Engineer: Which surface does the binder cover? The target is an RGS domain-containing protein from Wallemia mellicola, possibly just one domain of it.

Target sequence: MRIKHKSSLRLTDVMEDQTLRWKFEAYLKDNERSIENLEFVSWFEDYKIKFRKITPQMQAKEAIRVLTRYFYRNSSHELNLDEDVKVKTINVVKYCIDNRQPVHPSGFQQAFEISRSLIECSSIPMFISHLKARKRPSLRDVLSSNIRRSFESF

Starting minibinder: QSRMEEMLEAFEEFFEDQAPAPPPPPPGPPPPPDPPDPPPAAIRAQLMAAMYKFAALDERQDPNPDPDSDEEWYSVLAAILDILEASLQ

Predicted starting complex, target first:
Amino acid sequence: MRIKHKSSLRLTDVMEDQTLRWKFEAYLKDNERSIENLEFVSWFEDYKIKFRKITPQMQAKEAIRVLTRYFYRNSSHELNLDEDVKVKTINVVKYCIDNRQPVHPSGFQQAFEISRSLIECSSIPMFISHLKARKRPSLRDVLSSNIRRSFESF
Amino acid sequence: QSRMEEMLEAFEEFFEDQAPAPPPPPPGPPPPPDPPDPPPAAIRAQLMAAMYKFAALDERQDPNPDPDSDEEWYSVLAAILDILEASLQ
């Protein structure tokens, strides 16, 4: 049975399997040099969960560390974002810090959506192609509960 | 046949399965930006100095913040943000 065009493999599907997650992270580090997209997206998802549980000073600290790592021009970890997206994000955080306001996750939302889209629309398909260029292992035991829609004969 | 092969096949079928119209093509990845000009050496030095000062203030982890210390902490963060913005233009 083929399921087409309504579903694409999502980042959550890859990250829920420990073995697949580990291989995807290694692939991003070694082959695409784009682990930064996954790191930032993972930070944002965690930050949404913990935002209201930490102090505004801790929020500002996390925001500054993310901005200096991923938004500084020529950082070895700089995200592939348009400059206006980076500047807008910095300015939202600056407003919060200047006014002693909480650093709400929504200030990072646009950067997050771009980074997640790159992962799901480019990195994951390329990762799958990378795995296929190697000898294909059986995934039956790992995927038996979730992805049993193919009966390709070998 | 190994577990990785079966997972790969499931992913392929997930992408290659076609019953109705094909999915819209994924948005192309944003092209990598042109290599940026490096920030001036003065901007890099300013960022390094601000980051060292931030790290020193952060290491104190004062549970009972002095109001003057609090102002300095926020002032260093604001300076870092100004430097980051300047590096982009």

Analyst: Mainly a helical face, where the target's I64, L67, I90 and I97 lie among the basic K61, R65, K94 and R100, with Y72 and R73 on an adjoining loop. The binder's second and third helices cover it, while its first touches residues near the target's ends. Every structure and binding outcome here is computed, and none is measured.

Engineer: Taking that design as the parent, what does R3M/P33L/W73Y do?

Analyst: It is predicted to be harmless, and the parent stays. Binder positions 3 and 33 have little or no target contact. In the third helix, W73 rests against the target's Q57, A60 and K61, whereas tyrosine reaches only Q57. The smaller ring seems tolerable in this setting.

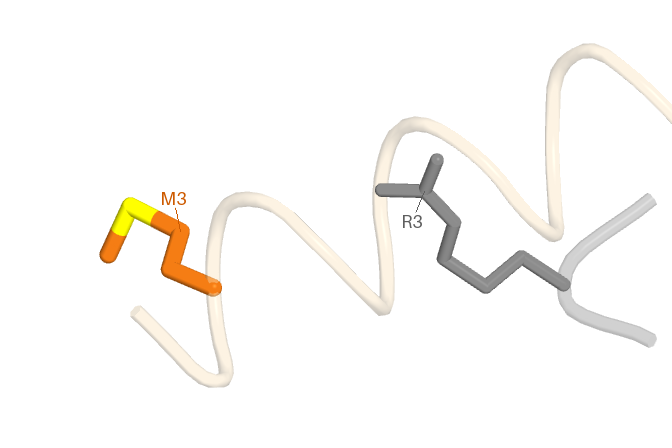
R3M, with the old binder overlaid on the new pose and no target residue near enough to draw; close-ups show old side chains in gray, new ones in orange and target residues in blue. Dashes in these pictures mark polar contacts in a single prediction; the description keeps to bonds found in a majority of the models.

Engineer: And E12H/A21V/L84T?

Analyst: Predicted binding is about level, so the parent is kept. Binder position 12 loses the target's K132, and 21 remains unengaged. At 84 in the third helix, threonine gives up the target's L67 and T68, keeps Y72 and adds I90. The binder's L81 picks up L67, which may compensate.

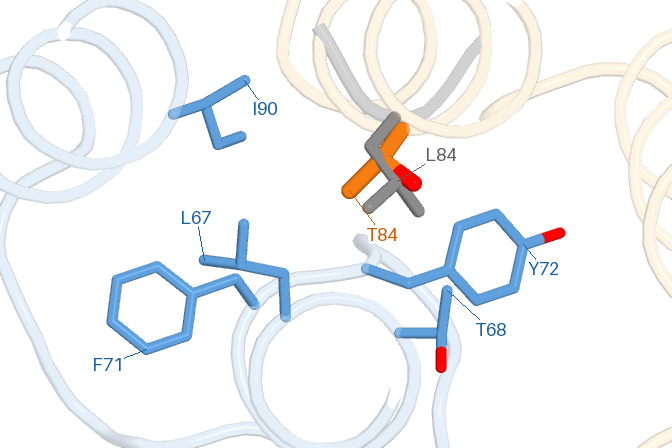
L84T with target residues L67, T68, F71, Y72 and I90.

Engineer: What about E9D/E12D?

Analyst: Again, predicted binding hardly changes and the parent stands. Both substitutions shorten acidic side chains in the binder's first helix. Position 9 has no lasting contact either way, and 12 again loses the target's K132, so that contact looks dispensable.

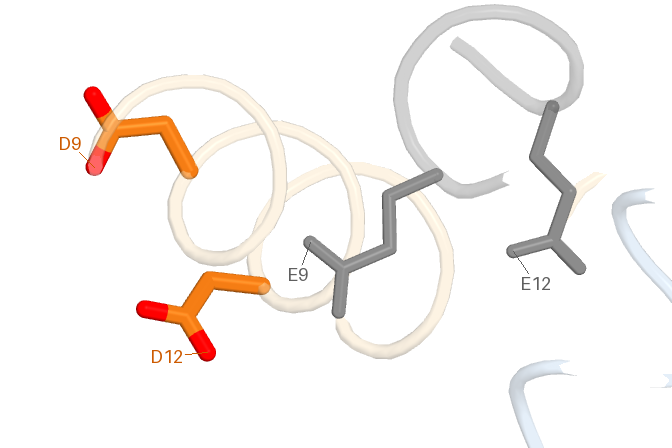
E9D and E12D, with the old binder overlaid on the new pose and no target residue near enough to draw.

Engineer: How does L77F/L88M fare?

Analyst: It outperforms the parent by a wide margin in silico and replaces it. Both positions are in the binder's third helix. L77 touches the target's I64 and I97, and phenylalanine extends that to Q57, A60 and K61. Methionine at 88 gives up the target's R73, including a backbone hydrogen bond, but adds E83 and I90 to K86 and V87. The binder's D70 also gains a salt bridge to the target's R100. A broad ring and a flexible nonpolar chain plausibly cover this face more fully, though neither can take sole credit.

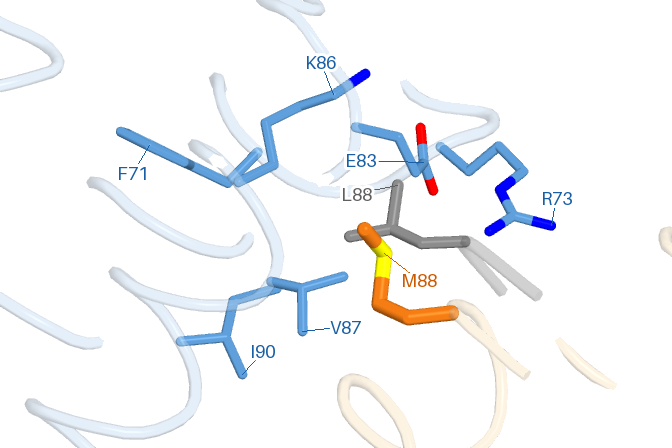
L88M with target residues F71, R73, E83, K86, V87 and I90.

Engineer: On that new parent, what does I80A/E85S give?

Analyst: A much poorer predicted binder, which is dropped. In the binder's third helix, I80 leans on the target's I64 and E85 on K94, and the short replacements only graze them. Less nonpolar cover and the loss of an acid beside a lysine could both contribute.

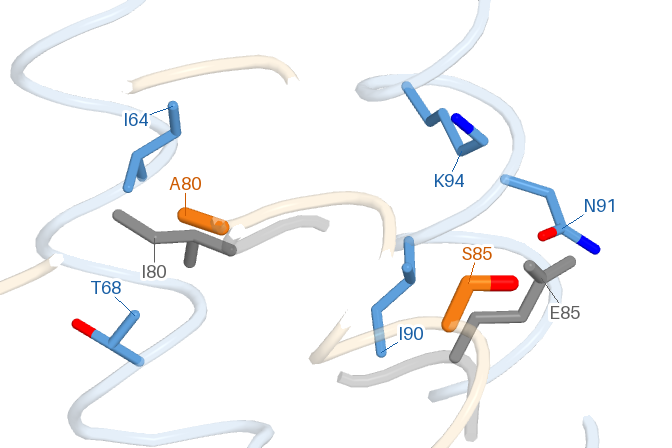
I80A and E85S with target residues I64, T68, I90, N91 and K94.

Engineer: And P40S/D58W?

Analyst: That candidate is predicted to bind worse and is set aside. Both changes lie in the binder's second helix, where S40 just brushes the target's Y72 and N74. D58 forms salt bridges with the target's K61 and R65. Tryptophan lies against K61 but cannot pair with either charge, a likely cost.

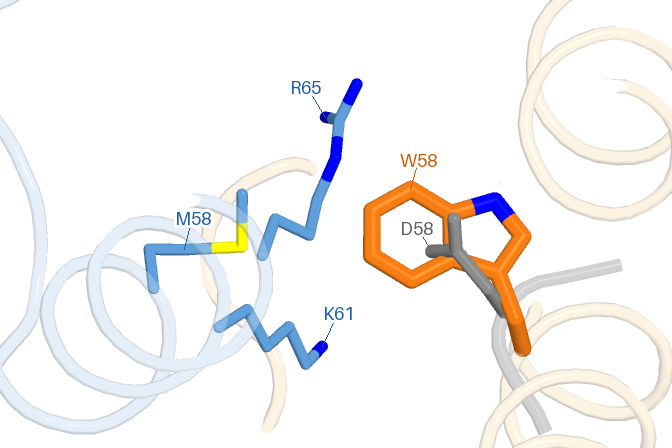
D58W with target residues M58, K61 and R65.

Engineer: What happens with M51Q/F77Y/L81V?

Analyst: The set is predicted to be harmless, leaving the parent in place. Tyrosine at binder position 77 keeps the phenylalanine's contacts and hydrogen-bonds to the target's Q57. Meanwhile Q51 loosens from the target's T68, V81 no longer reaches I64, and the binder's D70 loses its bonds to Q57 and R100. Gains and losses may cancel.

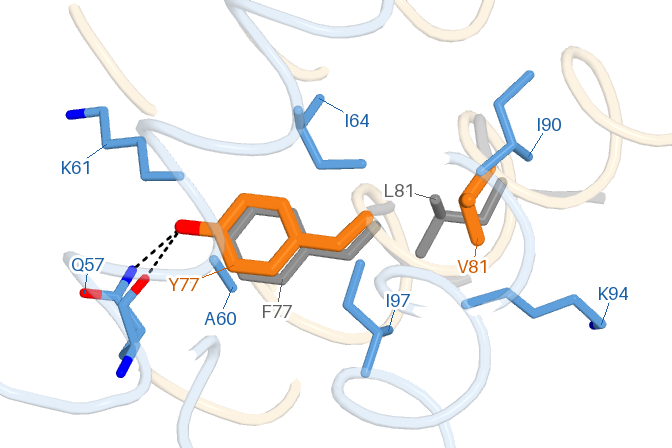
F77Y and L81V with target residues Q57, A60, K61, I64, I90, K94 and I97.

Engineer: How about I43A/M88Q?

Analyst: It underperforms in silico and is not kept. The binder's I43 only skims the target's Y72, and alanine loses even that. Glutamine at 88 makes backbone-involving hydrogen bonds with the target's F71 and R73 but lets go of E83 and K86. The new bonds may not repay the cost of putting a polar amide against V87 and I90.

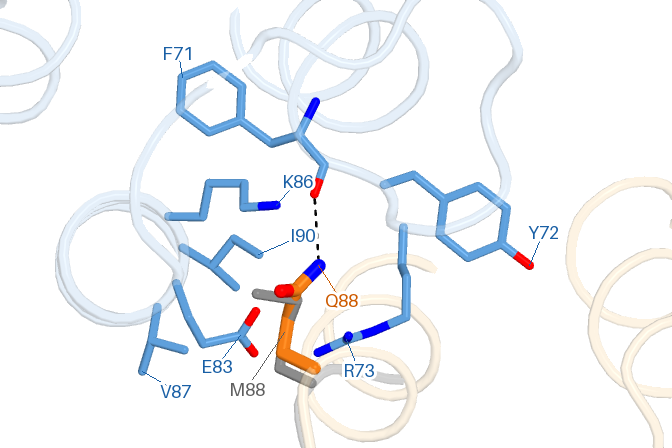
M88Q with target residues F71, Y72, R73, E83, K86, V87 and I90.

Engineer: What of Y74E/S87F/Q89I?

Analyst: It is predicted to be very harmful, so the parent stays. In the binder's third helix, Y74 spans the target's Q57, I97 and R100. Glutamate offers only a salt bridge to R100, while the binder's D70 and E71 lose theirs, suggesting that the acids compete. At the binder's tail, F87 adds the target's R73 to Y72, and I89 loses a faint touch with R73.

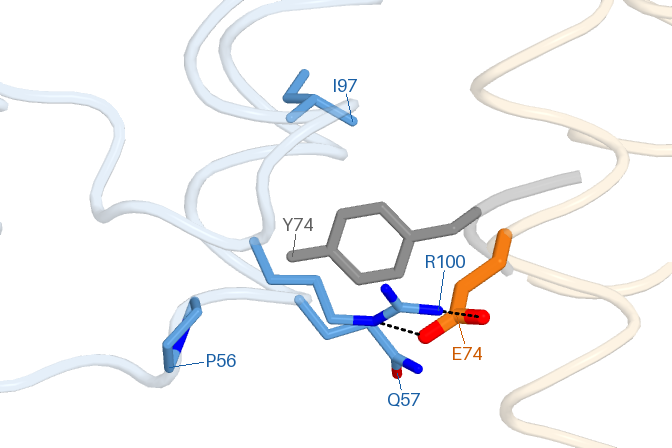
Y74E with target residues P56, Q57, I97 and R100.

Engineer: And F77W/E85W?

Analyst: Predicted binding is far worse, and the candidate is discarded. Binder W77 meets the same target residues as phenylalanine, while W85 leaves K94 for V87 and N91. The binder settles differently, its D70, Y74 and M88 losing the target's R100, Q57 and I90 respectively. The added bulk may disturb the helix's fit.

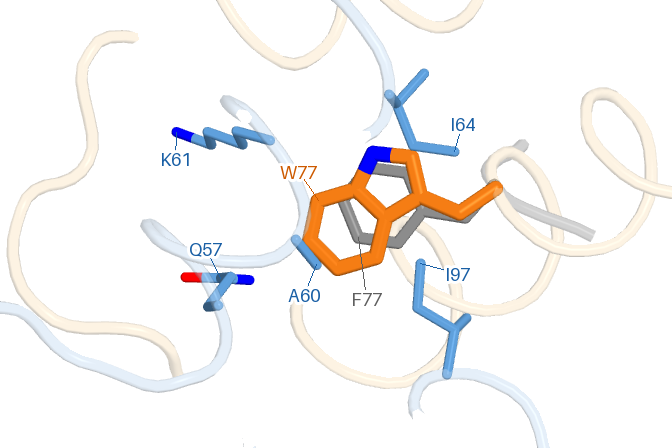
F77W with target residues Q57, A60, K61, I64 and I97.

Engineer: Where does F54D/D82Y/Q89Y land?

Analyst: It underperforms badly in silico and goes no further. In the binder's second helix, F54 covers the target's K61, I64 and R65. Aspartate holds none of them, suggesting that the site values nonpolar surface despite the positive charges. Binder Y82 forfeits the salt bridge to the target's K94, and position 89 stays marginal.

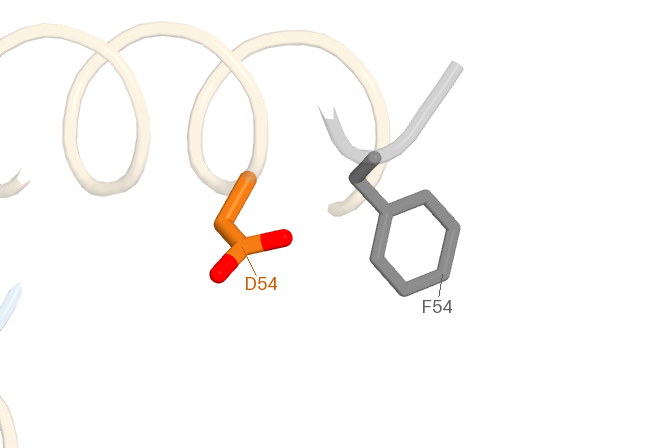
F54D, with the old binder overlaid on the new pose and no target residue near enough to draw.

Engineer: What does D70S/L84F do?

Analyst: It yields a poorer predicted binder, so the parent remains. Serine at binder position 70 keeps the hydrogen bond to the target's Q57 but loses the R100 salt bridge. Phenylalanine at 84 adds the target's T68 to L67, Y72 and I90, while the binder's F77 slips off Q57. Either the missing charge or the larger ring could be responsible.

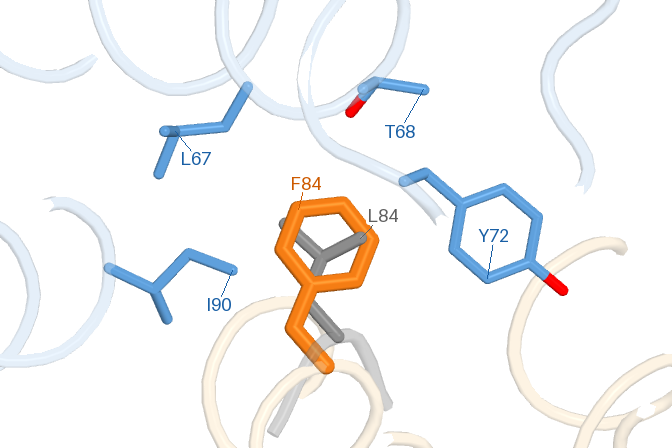
L84F with target residues L67, T68, Y72 and I90.

Engineer: And L47W/E71D/M88H?

Analyst: It ties with the parent in silico and is not adopted. Binder W47 adds the target's T68 to Y72, and D71 preserves the salt bridge to R100. Histidine at 88 leaves the target's I90 but keeps K86 and V87, touches R73, and hydrogen-bonds to E83 and the F71 backbone. A polar residue can evidently fit there, at least in this combination.

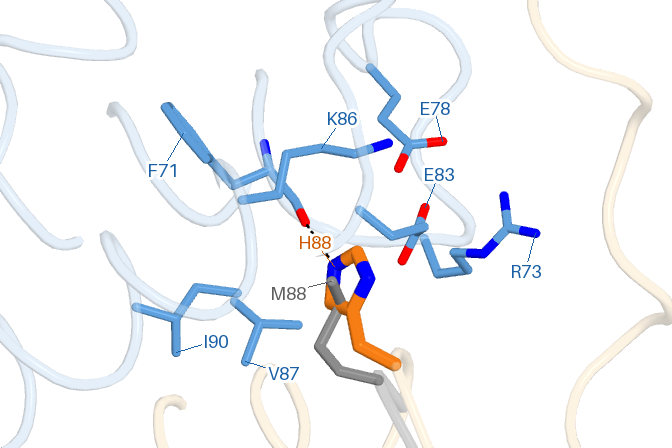
M88H with target residues F71, R73, E78, E83, K86, V87 and I90.

Engineer: How does A10D/R44A/L81A compare?

Analyst: It is a better predicted binder and becomes the parent. Binder position 10 stays off the target, and 44 only brushes Y72 either way. Alanine at 81 keeps the target's K94 but gives up I64 and I97, while the binder's Y74 gains hydrogen bonds to the backbone of the target's P56 and Q57. A smaller side chain may let the helix settle, though valine brought no net gain in its own combination. The binder also becomes more negative, which could suit this basic face.

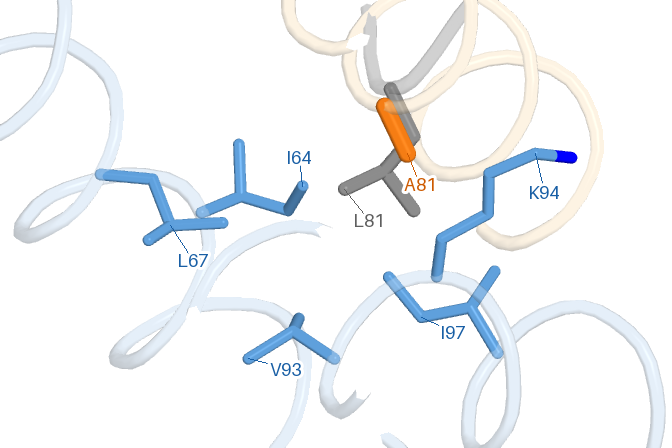
L81A with target residues I64, L67, V93, K94 and I97.

Engineer: From there, what about D17R/W73F?

Analyst: The pair is predicted to be harmful and is dropped. Binder position 17, in the first helix, has no stable contact with either charge. Phenylalanine at 73 touches the target's Q57 and K61, just as tryptophan does. The contacts leave this decline unexplained.

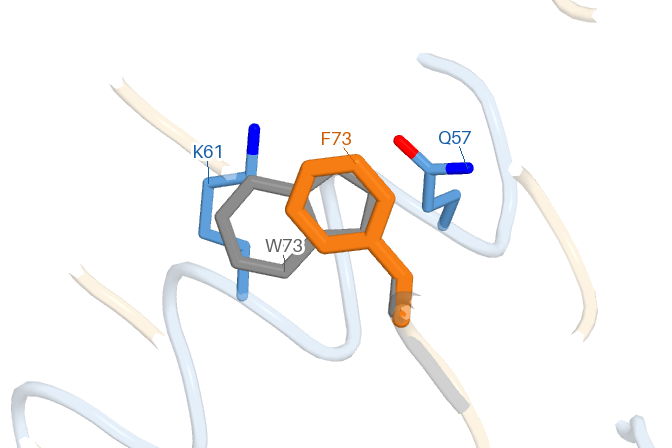
W73F with target residues Q57 and K61.

Engineer: And D17R/A78V?

Analyst: Predicted binding is essentially unchanged, and so is the parent. Binder R17 is again unengaged, and position 78 only grazes the target's I97 and D98 with either side chain. This casts suspicion on W73F in the previous candidate, without isolating it.

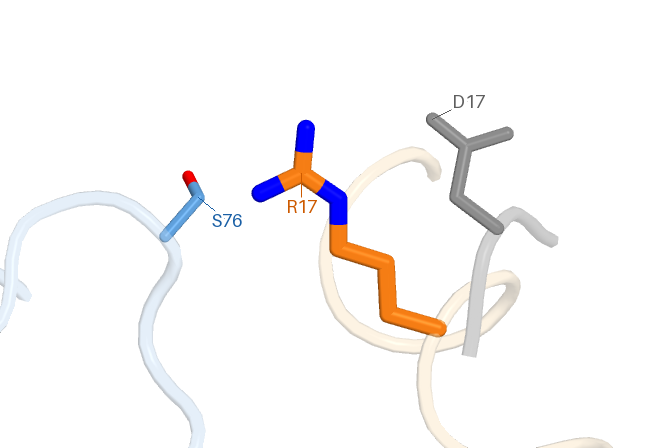
D17R, with the old binder overlaid on the new pose, and target residue S76.

Engineer: What comes of Q61Y/W73F/F77A?

Analyst: It is predicted to bind much worse and is rejected. The binder's loop residue Q61 hydrogen-bonds to the target's K61, which tyrosine does not. Binder F73 adds the target's A60, but alanine at 77 retains only I97, and the binder takes a different pose. Removing that central ring plausibly removes an anchor.

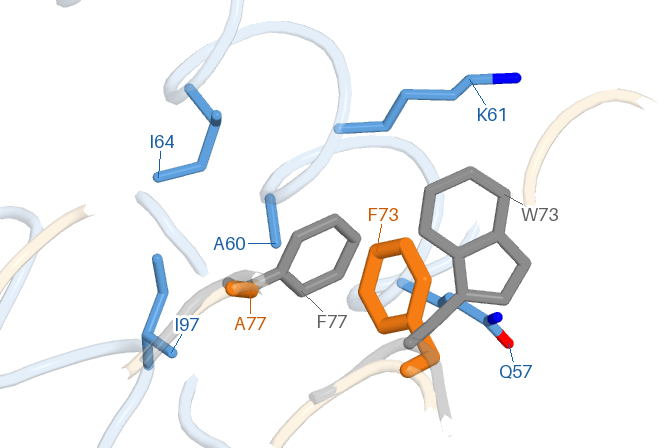
F77A and W73F with target residues Q57, A60, K61, I64 and I97.

Engineer: And M7T/F77H?

Analyst: It heavily underperforms in silico, so the parent holds. The binder cannot be placed reliably, leaving the new contacts unknown. In the parent, M7 has no lasting target contact, whereas F77 lies against the target's I64 and I97. A smaller, more polar ring is therefore the likelier cause.

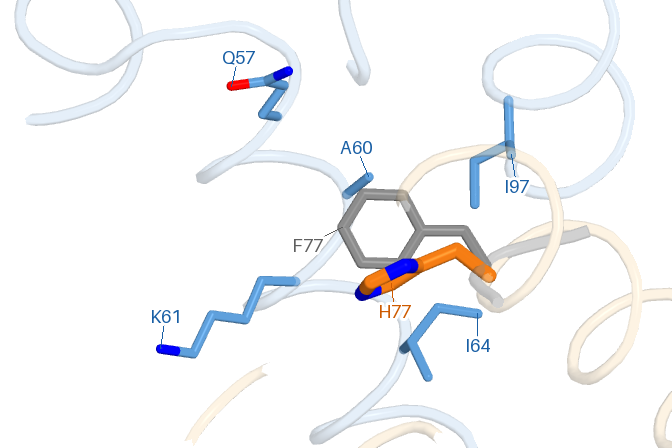
F77H with target residues Q57, A60, K61, I64 and I97.

Engineer: Which design comes out best overall?

Analyst: The one carrying A10D/R44A/L77F/L81A/L88M. It is predicted to bind far better than the start, with a confidently modelled interface.

Final sequence: QSRMEEMLEDFEEFFEDQAPAPPPPPPGPPPPPDPPDPPPAAIAAQLMAAMYKFAALDERQDPNPDPDSDEEWYSVFAAIADILEASMQ

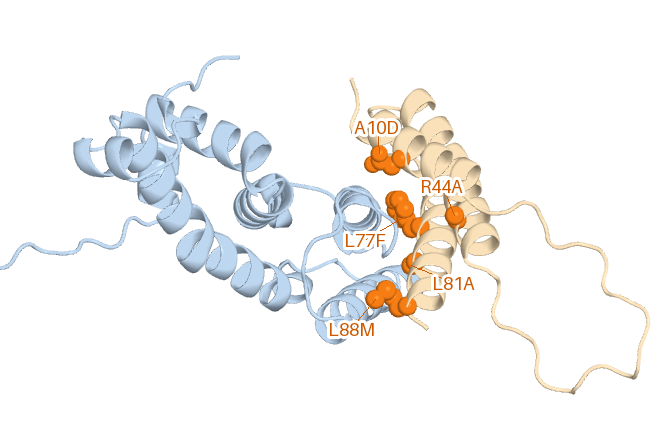
The final complex, with the target pale blue, the binder pale orange and side chains that differ from the start as orange spheres.

Engineer: So what does this target want from a binder?

Analyst: The substitutions came in groups, so single-position preferences are inferences. The predictions favor a nonpolar core built around phenylalanine at binder position 77, with tyrosine tolerated. The binder's F54 and I80 share the target's I64 with it, while L47, M51 and L84 cover the area around the target's T68 and Y72. Binder position 88 suits methionine, with histidine tolerated, and 81 can be small. At the other end of that helix, the predictions favor keeping W73 and Y74 beside the target's Q57.

Around the core they favor acids: binder D58 facing the target's K61 and R65, D70 and E71 facing R100, and D82 and E85 facing K94. The first helix makes no steady contact in the best design. They disfavor alanine, histidine or tryptophan at binder position 77, shrinking I80, exchanging the rings at 54 or 74 for acids, and trading the acids at 58, 82 or 85 for bulky aromatics.